Interface edits in a minibinder against a tick serotonin and histamine binding protein

Target, the serotonin and histamine binding protein of Rhipicephalinae: MKMQVVLLLTFVSAALATQAETTSAKAGENPLWAHEELLGKYQDAWKSIDQGVSVTYVLAKTTYENDTGSWGSQFKCLQVQEIERKEEDYTVTSVFTFRNASSPIKYYNVTETVKAVFQYGYKNIRNAIEYQVGGGLNITDTLIFTDGELCDVFYVPNADQGCELWVKKSHYKHVPDYCTFVFNVFCAKDRKTYDIFNEECVYNGEPWL

Starting minibinder, 69 residues: TFVEKLLALLEIAKKSDLTALEVLAGILDVLVKRIDKDPVFDDKEKKVLKQLSKTIDKMEKKQKKKKKK

Co-folded model of the target and the binder:
Amino acid sequence: MKMQVVLLLTFVSAALATQAETTSAKAGENPLWAHEELLGKYQDAWKSIDQGVSVTYVLAKTTYENDTGSWGSQFKCLQVQEIERKEEDYTVTSVFTFRNASSPIKYYNVTETVKAVFQYGYKNIRNAIEYQVGGGLNITDTLIFTDGELCDVFYVPNADQGCELWVKKSHYKHVPDYCTFVFNVFCAKDRKTYDIFNEECVYNGEPWL
Amino acid sequence: TFVEKLLALLEIAKKSDLTALEVLAGILDVLVKRIDKDPVFDDKEKKVLKQLSKTIDKMEKKQKKKKKK
């Protein structure tokens, strides 16, 4: 108890100092792709998550295999569809559908509230999404790139510092080349990639028919 | 390899419309402006990225001229 209290106080002090230093040096310490003036036009997270209730996005590729806090181990066929929006709050409610090693045949359906937020000192473009996982833990994924229409690339720090390539379901066999390029350059340079959504996911019925 | 993925992008760019070329050129321009300080890329990769950016910029500008005519 005595040593635990000391560690907690030290940790809090370090966090405050880190916050101040981050503010002073933000431009020099951001990831290569986190630059609002140059890339913010491709990083509007609200446009990425508010696609309408008739649109489904699928996860085409990742640079990580497991996300125990979200989708589980060796997950496949992950897709998302918006069911509700609150534009005044920059929030959507979306249903995520997937399979994993614990349920390789039967699909999970998970409903999440997803909010567009600012990250890396952005002031004008909400470049990230925030959502809760089991137990009320907030997760923030940052949008590296979106074309606003067909595809997105996300940085997912809680999934092994990995990335995700999302595409509109209608184009899962024809991912725009510029999105694949962004994924390869910023995320997959020296990392194994995993195909998540493929033809096996659509051949015998949709997870929410 | 990563260099092979970069060179394959050139073939894709040759078949791309103006909208796709504008996106590629924009991304590459930002990448090249910031690449020399990035420890992730080696010297060969940096050289290929810079050459790719120049080539795609030329393709974009050429296609823009055709569209205005």

The site centers on a largely hydrophobic target helix bearing Y178, F181, V182, V185 and F186, flanked by F145, K189 and the stretch from P31 to Y42. Binder helix 2 lies across it, supported by helix 1 and the loop after helix 2. All structures and outcomes here are computed from predicted interfaces rather than measured.

Trial 1 makes T1->S and G26->D, and outperforms the start in silico by a wide margin. Position 1 has no steady target contact in either form. In helix 2, where glycine also had none, D26 forms a salt bridge with target K41 and a hydrogen bond with Y42. This polar anchor probably explains the gain, although it is not tested alone. The variant becomes the running best.

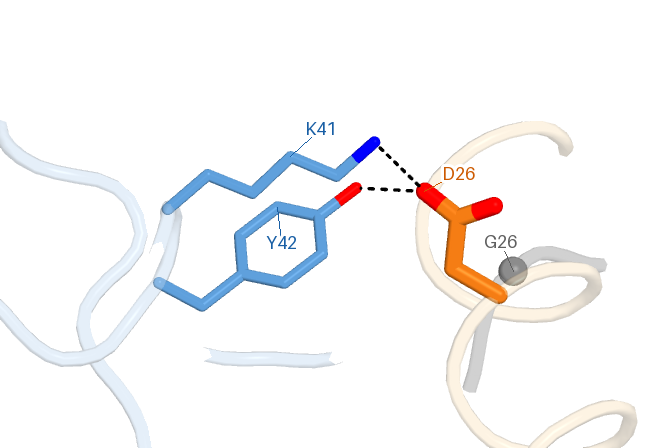
G26->D with target K41 and Y42, showing the old side chain in gray, the new one in orange and target residues in blue. Each close-up shows one of several predicted models, with close polar atoms joined by dashes; the text goes by what most predictions agree on, which may be fewer bonds.

Trial 2, L31->Y with D38->L, greatly underperforms the running best and is discarded. Binder L31 had rested against target V185 and F186, and loop residue D38 against target L32. The variant cannot be placed reliably, so crowding by the larger tyrosine is only a conjecture.

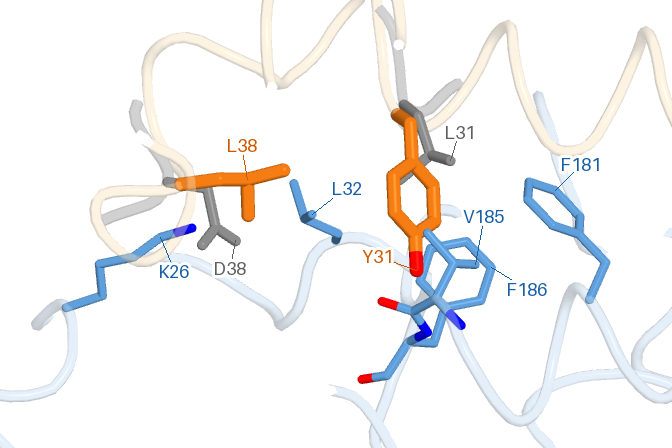
L31->Y and D38->L laid onto the earlier pose, near target L32, F181, V185 and F186.

In trial 3, F2->Y and L9->N underperform and are dropped. In helix 1, Y2 still touches target V185 and K189 and adds a hydrogen bond to the V185 backbone, but binder V40 loses its backbone bond to K189. N9 remains against target F181, where a polar amide probably suits the aromatic ring less well than leucine.

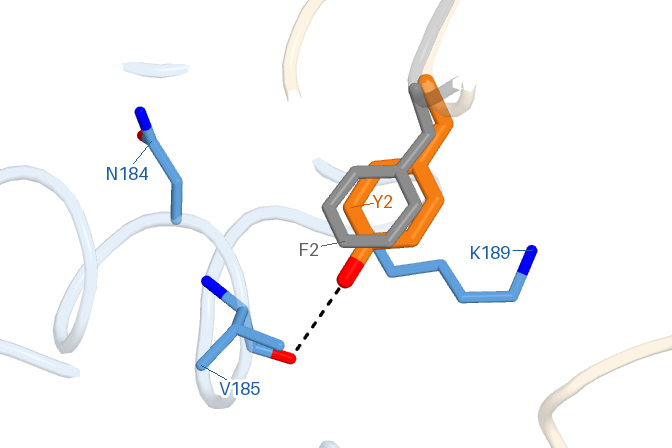
F2->Y beside target N184, V185 and K189.

Trial 4 combines R34->L and F41->Y, underperforms heavily and is not kept. Binder L34 still meets target L32 and H35, but cannot donate arginine's hydrogen bonds to the P31 and L32 backbone. In the binder loop, Y41 retains target K189 while losing L32 and V185. Either loss could account for the result.

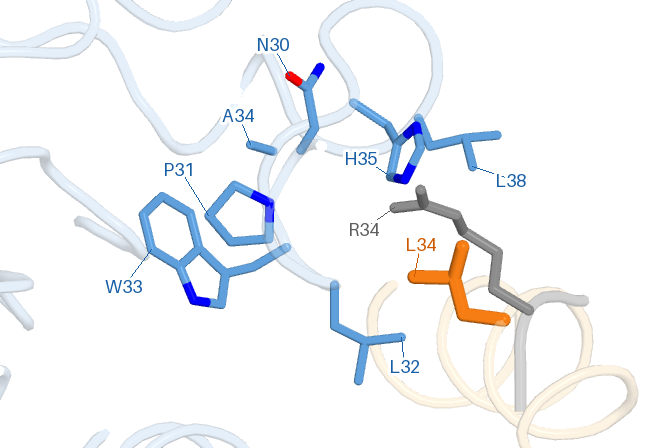
R34->L beside target P31, L32 and H35.

With F2->M and A20->S, trial 5 matches the running best, which stays in place. M2 preserves contact with target V185 and K189, and S20 with Y178, suggesting that position 2 does not require a ring.

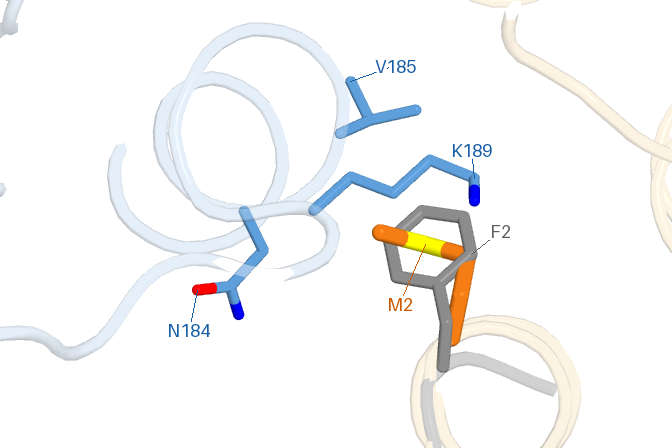
F2->M beside target N184, V185 and K189.

Trial 6 introduces V23->I and R34->Q, outperforms the running best and replaces it. I23 meets the same target aromatics as valine, Y42, F145 and Y178, and its extra carbon may fill that space more fully. Q34 gives up target P31 and H35 but keeps the hydrogen bond to the L32 backbone. Read alongside trial 4, this suggests that a donor matters more here than a charge.

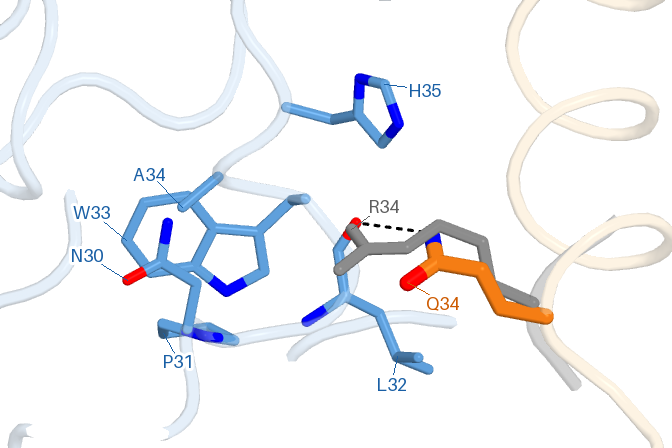
R34->Q beside target P31, L32 and H35.

Trial 7, F2->E with I23->S, underperforms sharply and is rejected. E2 loses target V185 and K189 and brings its negative charge near target D190. S23 no longer reaches target Y178, while binder I27 and L28 come away from F181. Charge repulsion and lost hydrophobic burial plausibly both contribute.

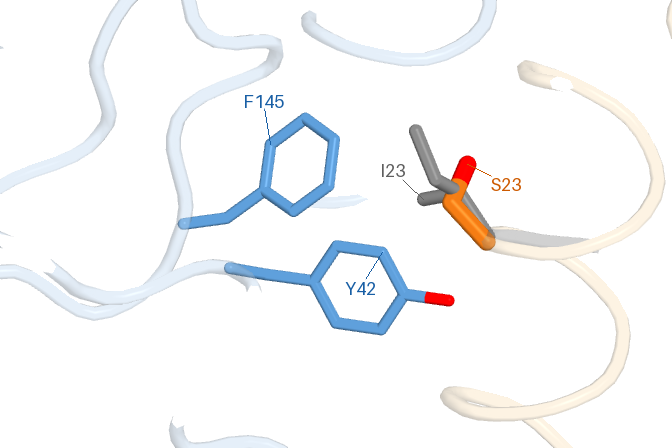
I23->S near target Y42 and F145, with the old binder laid onto the new pose.

L28->H and L31->V, in trial 8, underperform by a large margin and are set aside. H28 still touches target F181, and V31 still touches V185 and F186, but binder Q34 loses its hydrogen bond. A more polar ring and a shorter, beta-branched side chain may seat helix 2 less snugly on the same partners.

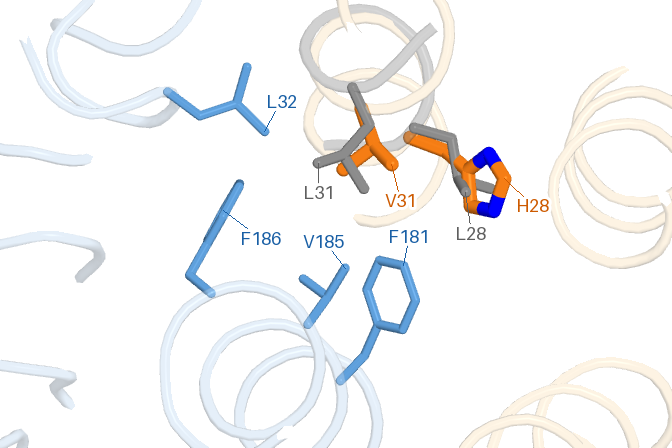
L31->V and L28->H near target L32, F181, V185 and F186.

Trial 9 makes K5->I and L24->Y, and outperforms the running best in silico. Where K5 only grazed target N184, I5 lies against F181, N184, V185 and K189. Y24 keeps leucine's contacts with target Y178 and F181 and adds a hydrogen bond to the Y178 backbone. These gains apparently outweigh diminished contacts at binder A20, L28 and V40. Both edits are carried forward.

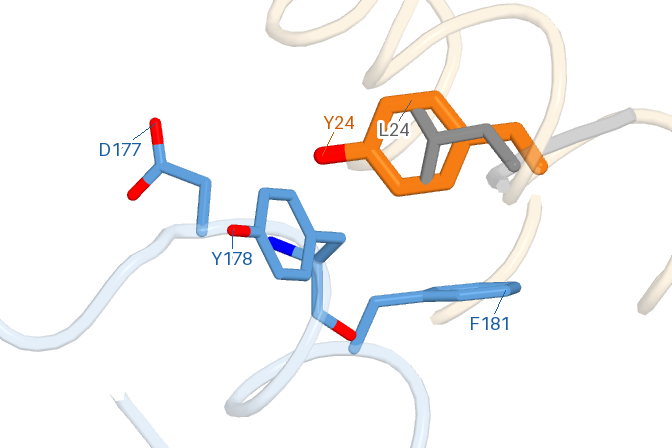
L24->Y beside target D177, Y178 and F181.

Trial 10, I12->L with I27->T, comes out level and is not adopted. L12 meets target D177 as isoleucine did. The smaller T27 holds target F181 and F186 but releases L39 and V182, so those contacts seem dispensable.

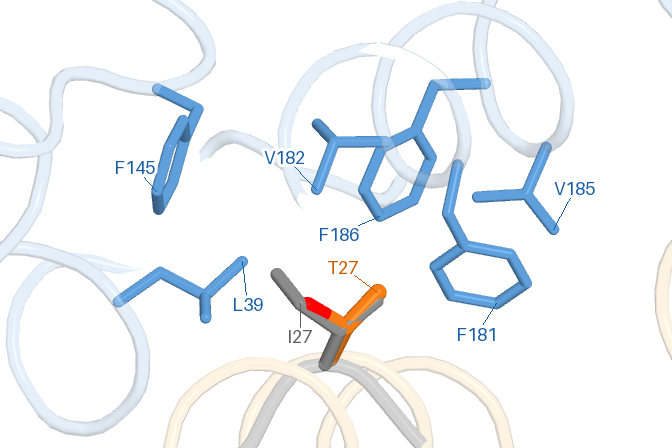
I27->T among target L39, F181, V182 and F186.

In trial 11, M59->A and E60->I make no appreciable difference, and the running best stands. Neither helix 3 position steadily touches the target before or after.

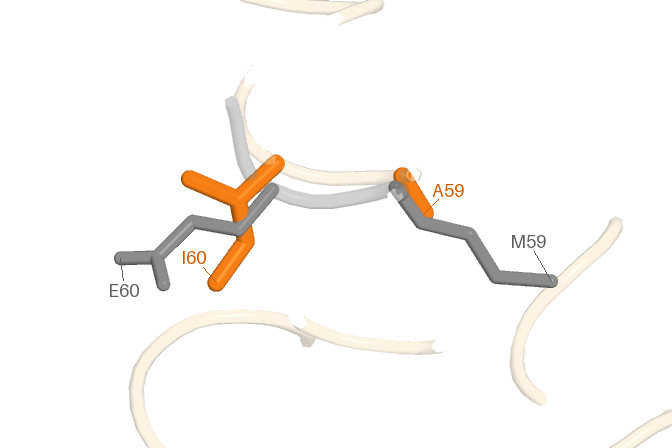
M59->A and E60->I, with no target residue close enough to draw.

Trial 12 pairs A8->K with P39->A and ties with the running best without displacing it. Both positions remain outside the interface. Binder D38 approaches the like-charged target E29, and binder L31 loses target V185, at no evident net cost.

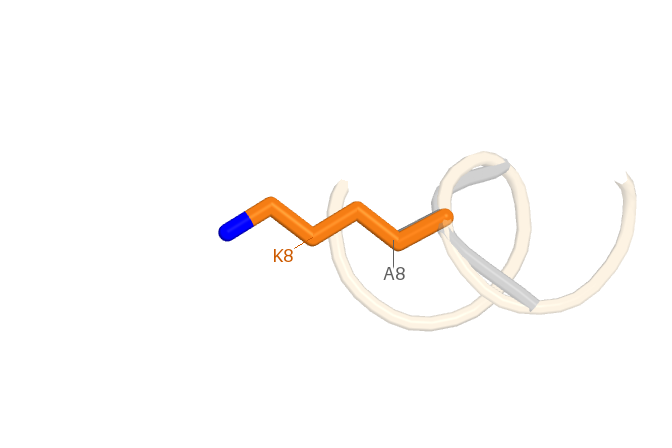
A8->K, with no target residue within drawing range.

I12->L and K69->L leave performance essentially unchanged in trial 13 and are not retained. L12 again touches target D177, and the binder's last residue has no lasting contact. Binder L31 once more loses target V185 without apparent penalty.

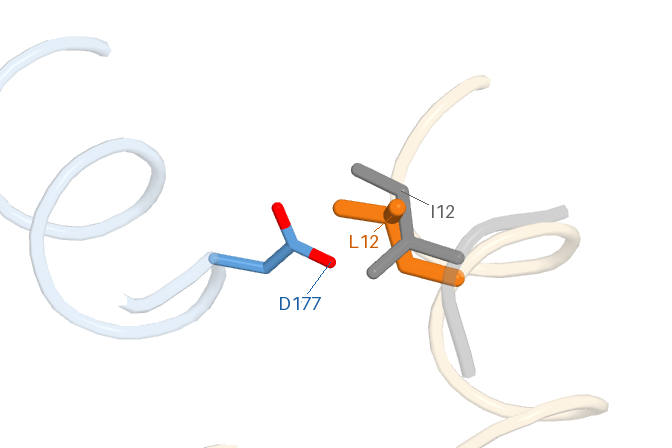
I12->L beside target D177.

Trial 14, I27->V with D36->K, is on a par with the running best, which is kept. Like threonine, V27 retains target F181 and F186 and loses L39 and V182. The charge reversal at binder position 36 involves no steady target contact.

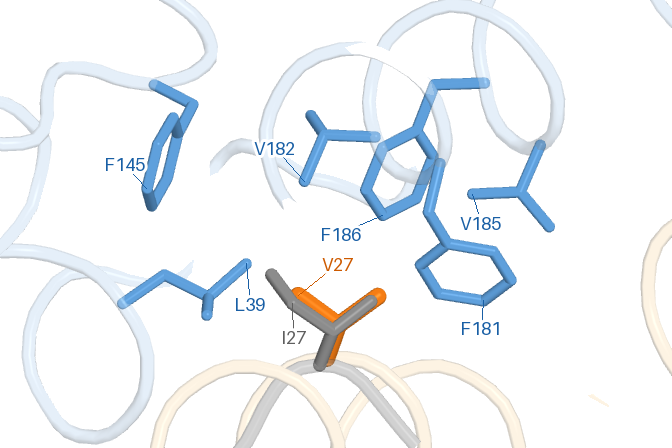
I27->V among target L39, F181, V182 and F186.

In trial 15, L31->P and F41->M underperform severely and are discarded. Binder L31 had covered target V185 and F186, and F41 had touched target L32. The variant's placement is too uncertain to read new contacts. Proline lacks a backbone amide hydrogen and may distort helix 2.

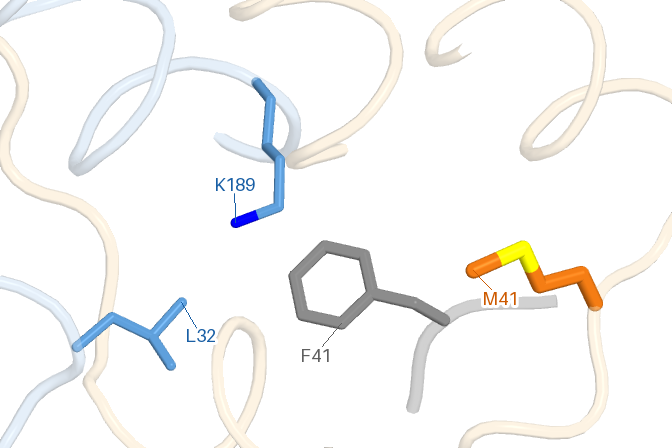
F41->M laid onto the earlier pose, near target L32 and K189.

Trial 16, I23->M with K33->R, underperforms and is dropped. M23 keeps its aromatic partners and also reaches target D147, R33 settles against target L38, which lysine only brushed, and binder L31 loses target V185. These contacts do not readily explain the decline, though flexible methionine may fit less well than isoleucine.

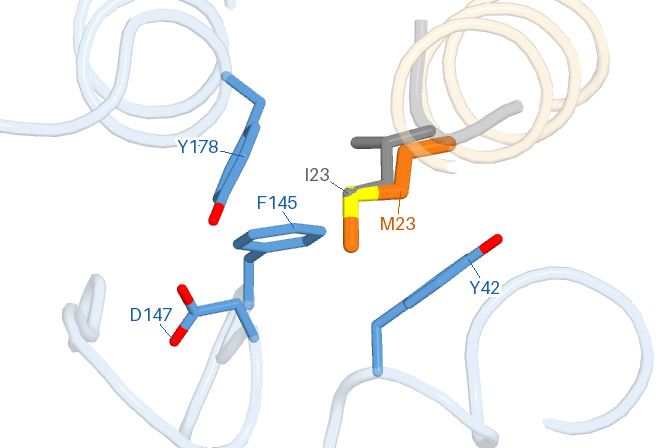
I23->M among target Y42, F145, D147 and Y178.

With A20->I and V30->Y, trial 17 strongly underperforms and is rejected. I20 makes fuller contact with target Y178. Y30 keeps target H35, L38 and L39 and adds L32, including a hydrogen bond to its backbone. Despite further gains elsewhere, binder I5 loses target V185 and K189, and I27 loses target L39. The added bulk may disturb how the helices sit.

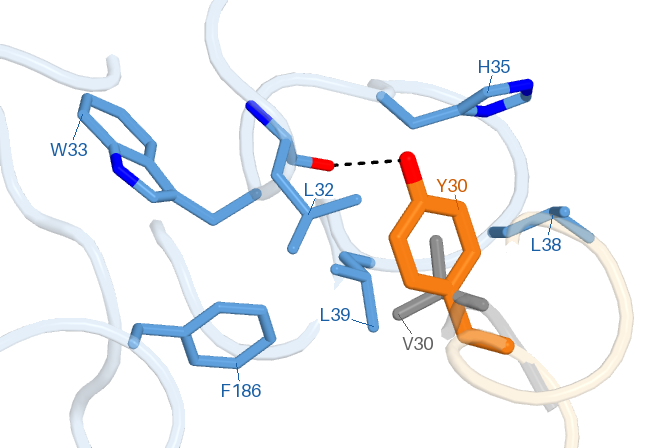
V30->Y beside target L32, H35, L38 and L39.

Trial 18 makes F2->M and L28->F, greatly underperforms in silico and is not kept. The pose shifts: M2 has no steady contact, binder I5 leaves target F181, N184 and V185, and helix 1 meets target L8 and V12. F28 lies against target L16 and F181, whereas leucine only skimmed F181. Since trial 5 tolerated F2->M, the bulky F28 is the likelier cause, although the backgrounds differ.

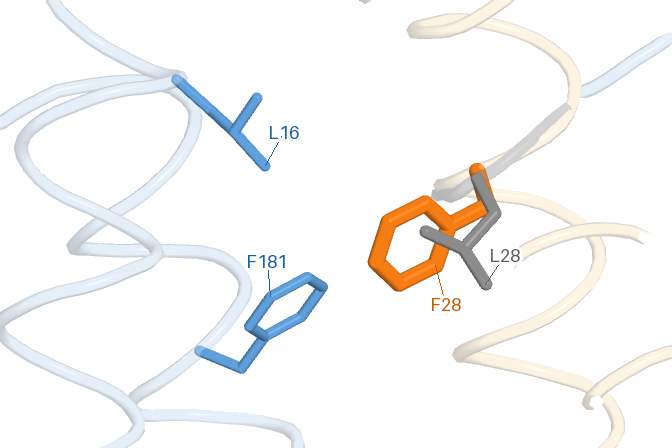
L28->F near target L16 and F181, with the old binder laid onto the new pose.

The best design overall comes from trial 9 and carries T1->S, K5->I, V23->I, L24->Y, G26->D and R34->Q. It far outperforms the start in silico, and its interface is confidently predicted.

Final sequence: SFVEILLALLEIAKKSDLTALEIYADILDVLVKQIDKDPVFDDKEKKVLKQLSKTIDKMEKKQKKKKKK

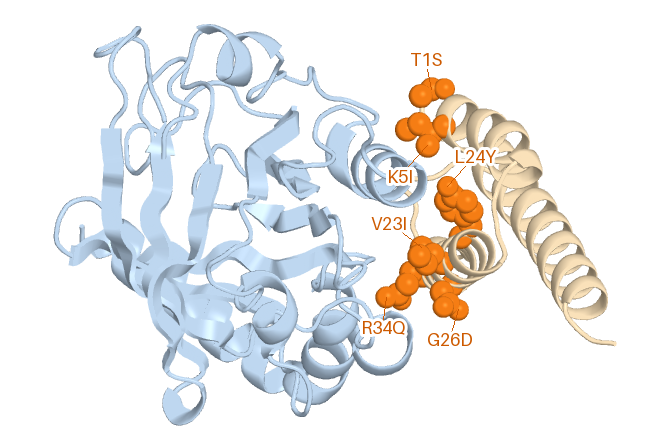
The final complex, with the target in pale blue, the binder in pale orange and side chains that differ from the start as orange spheres.

For this target, the predictions favor a closely fitted hydrophobic face with polar anchors at its edge, though paired edits make each position's preference an inference. In binder helix 1, nonpolar side chains at 2, 5 and 9 cover the patch around target F181 and V185. In helix 2, they favor isoleucine at 23 among the target aromatics, tyrosine at 24 against Y178, valine at 30 against L38 and L39, and leucine at 28 and 31. Position 27 accepts isoleucine, valine or threonine. The anchors are aspartate at 26, facing target K41 and Y42, and a donor such as glutamine at 34 for the target L32 backbone. The predictions disfavor an acid at binder position 2, asparagine at 9, serine or methionine at 23, rings at 28 or 30, tyrosine, valine or proline at 31, and leucine at 34.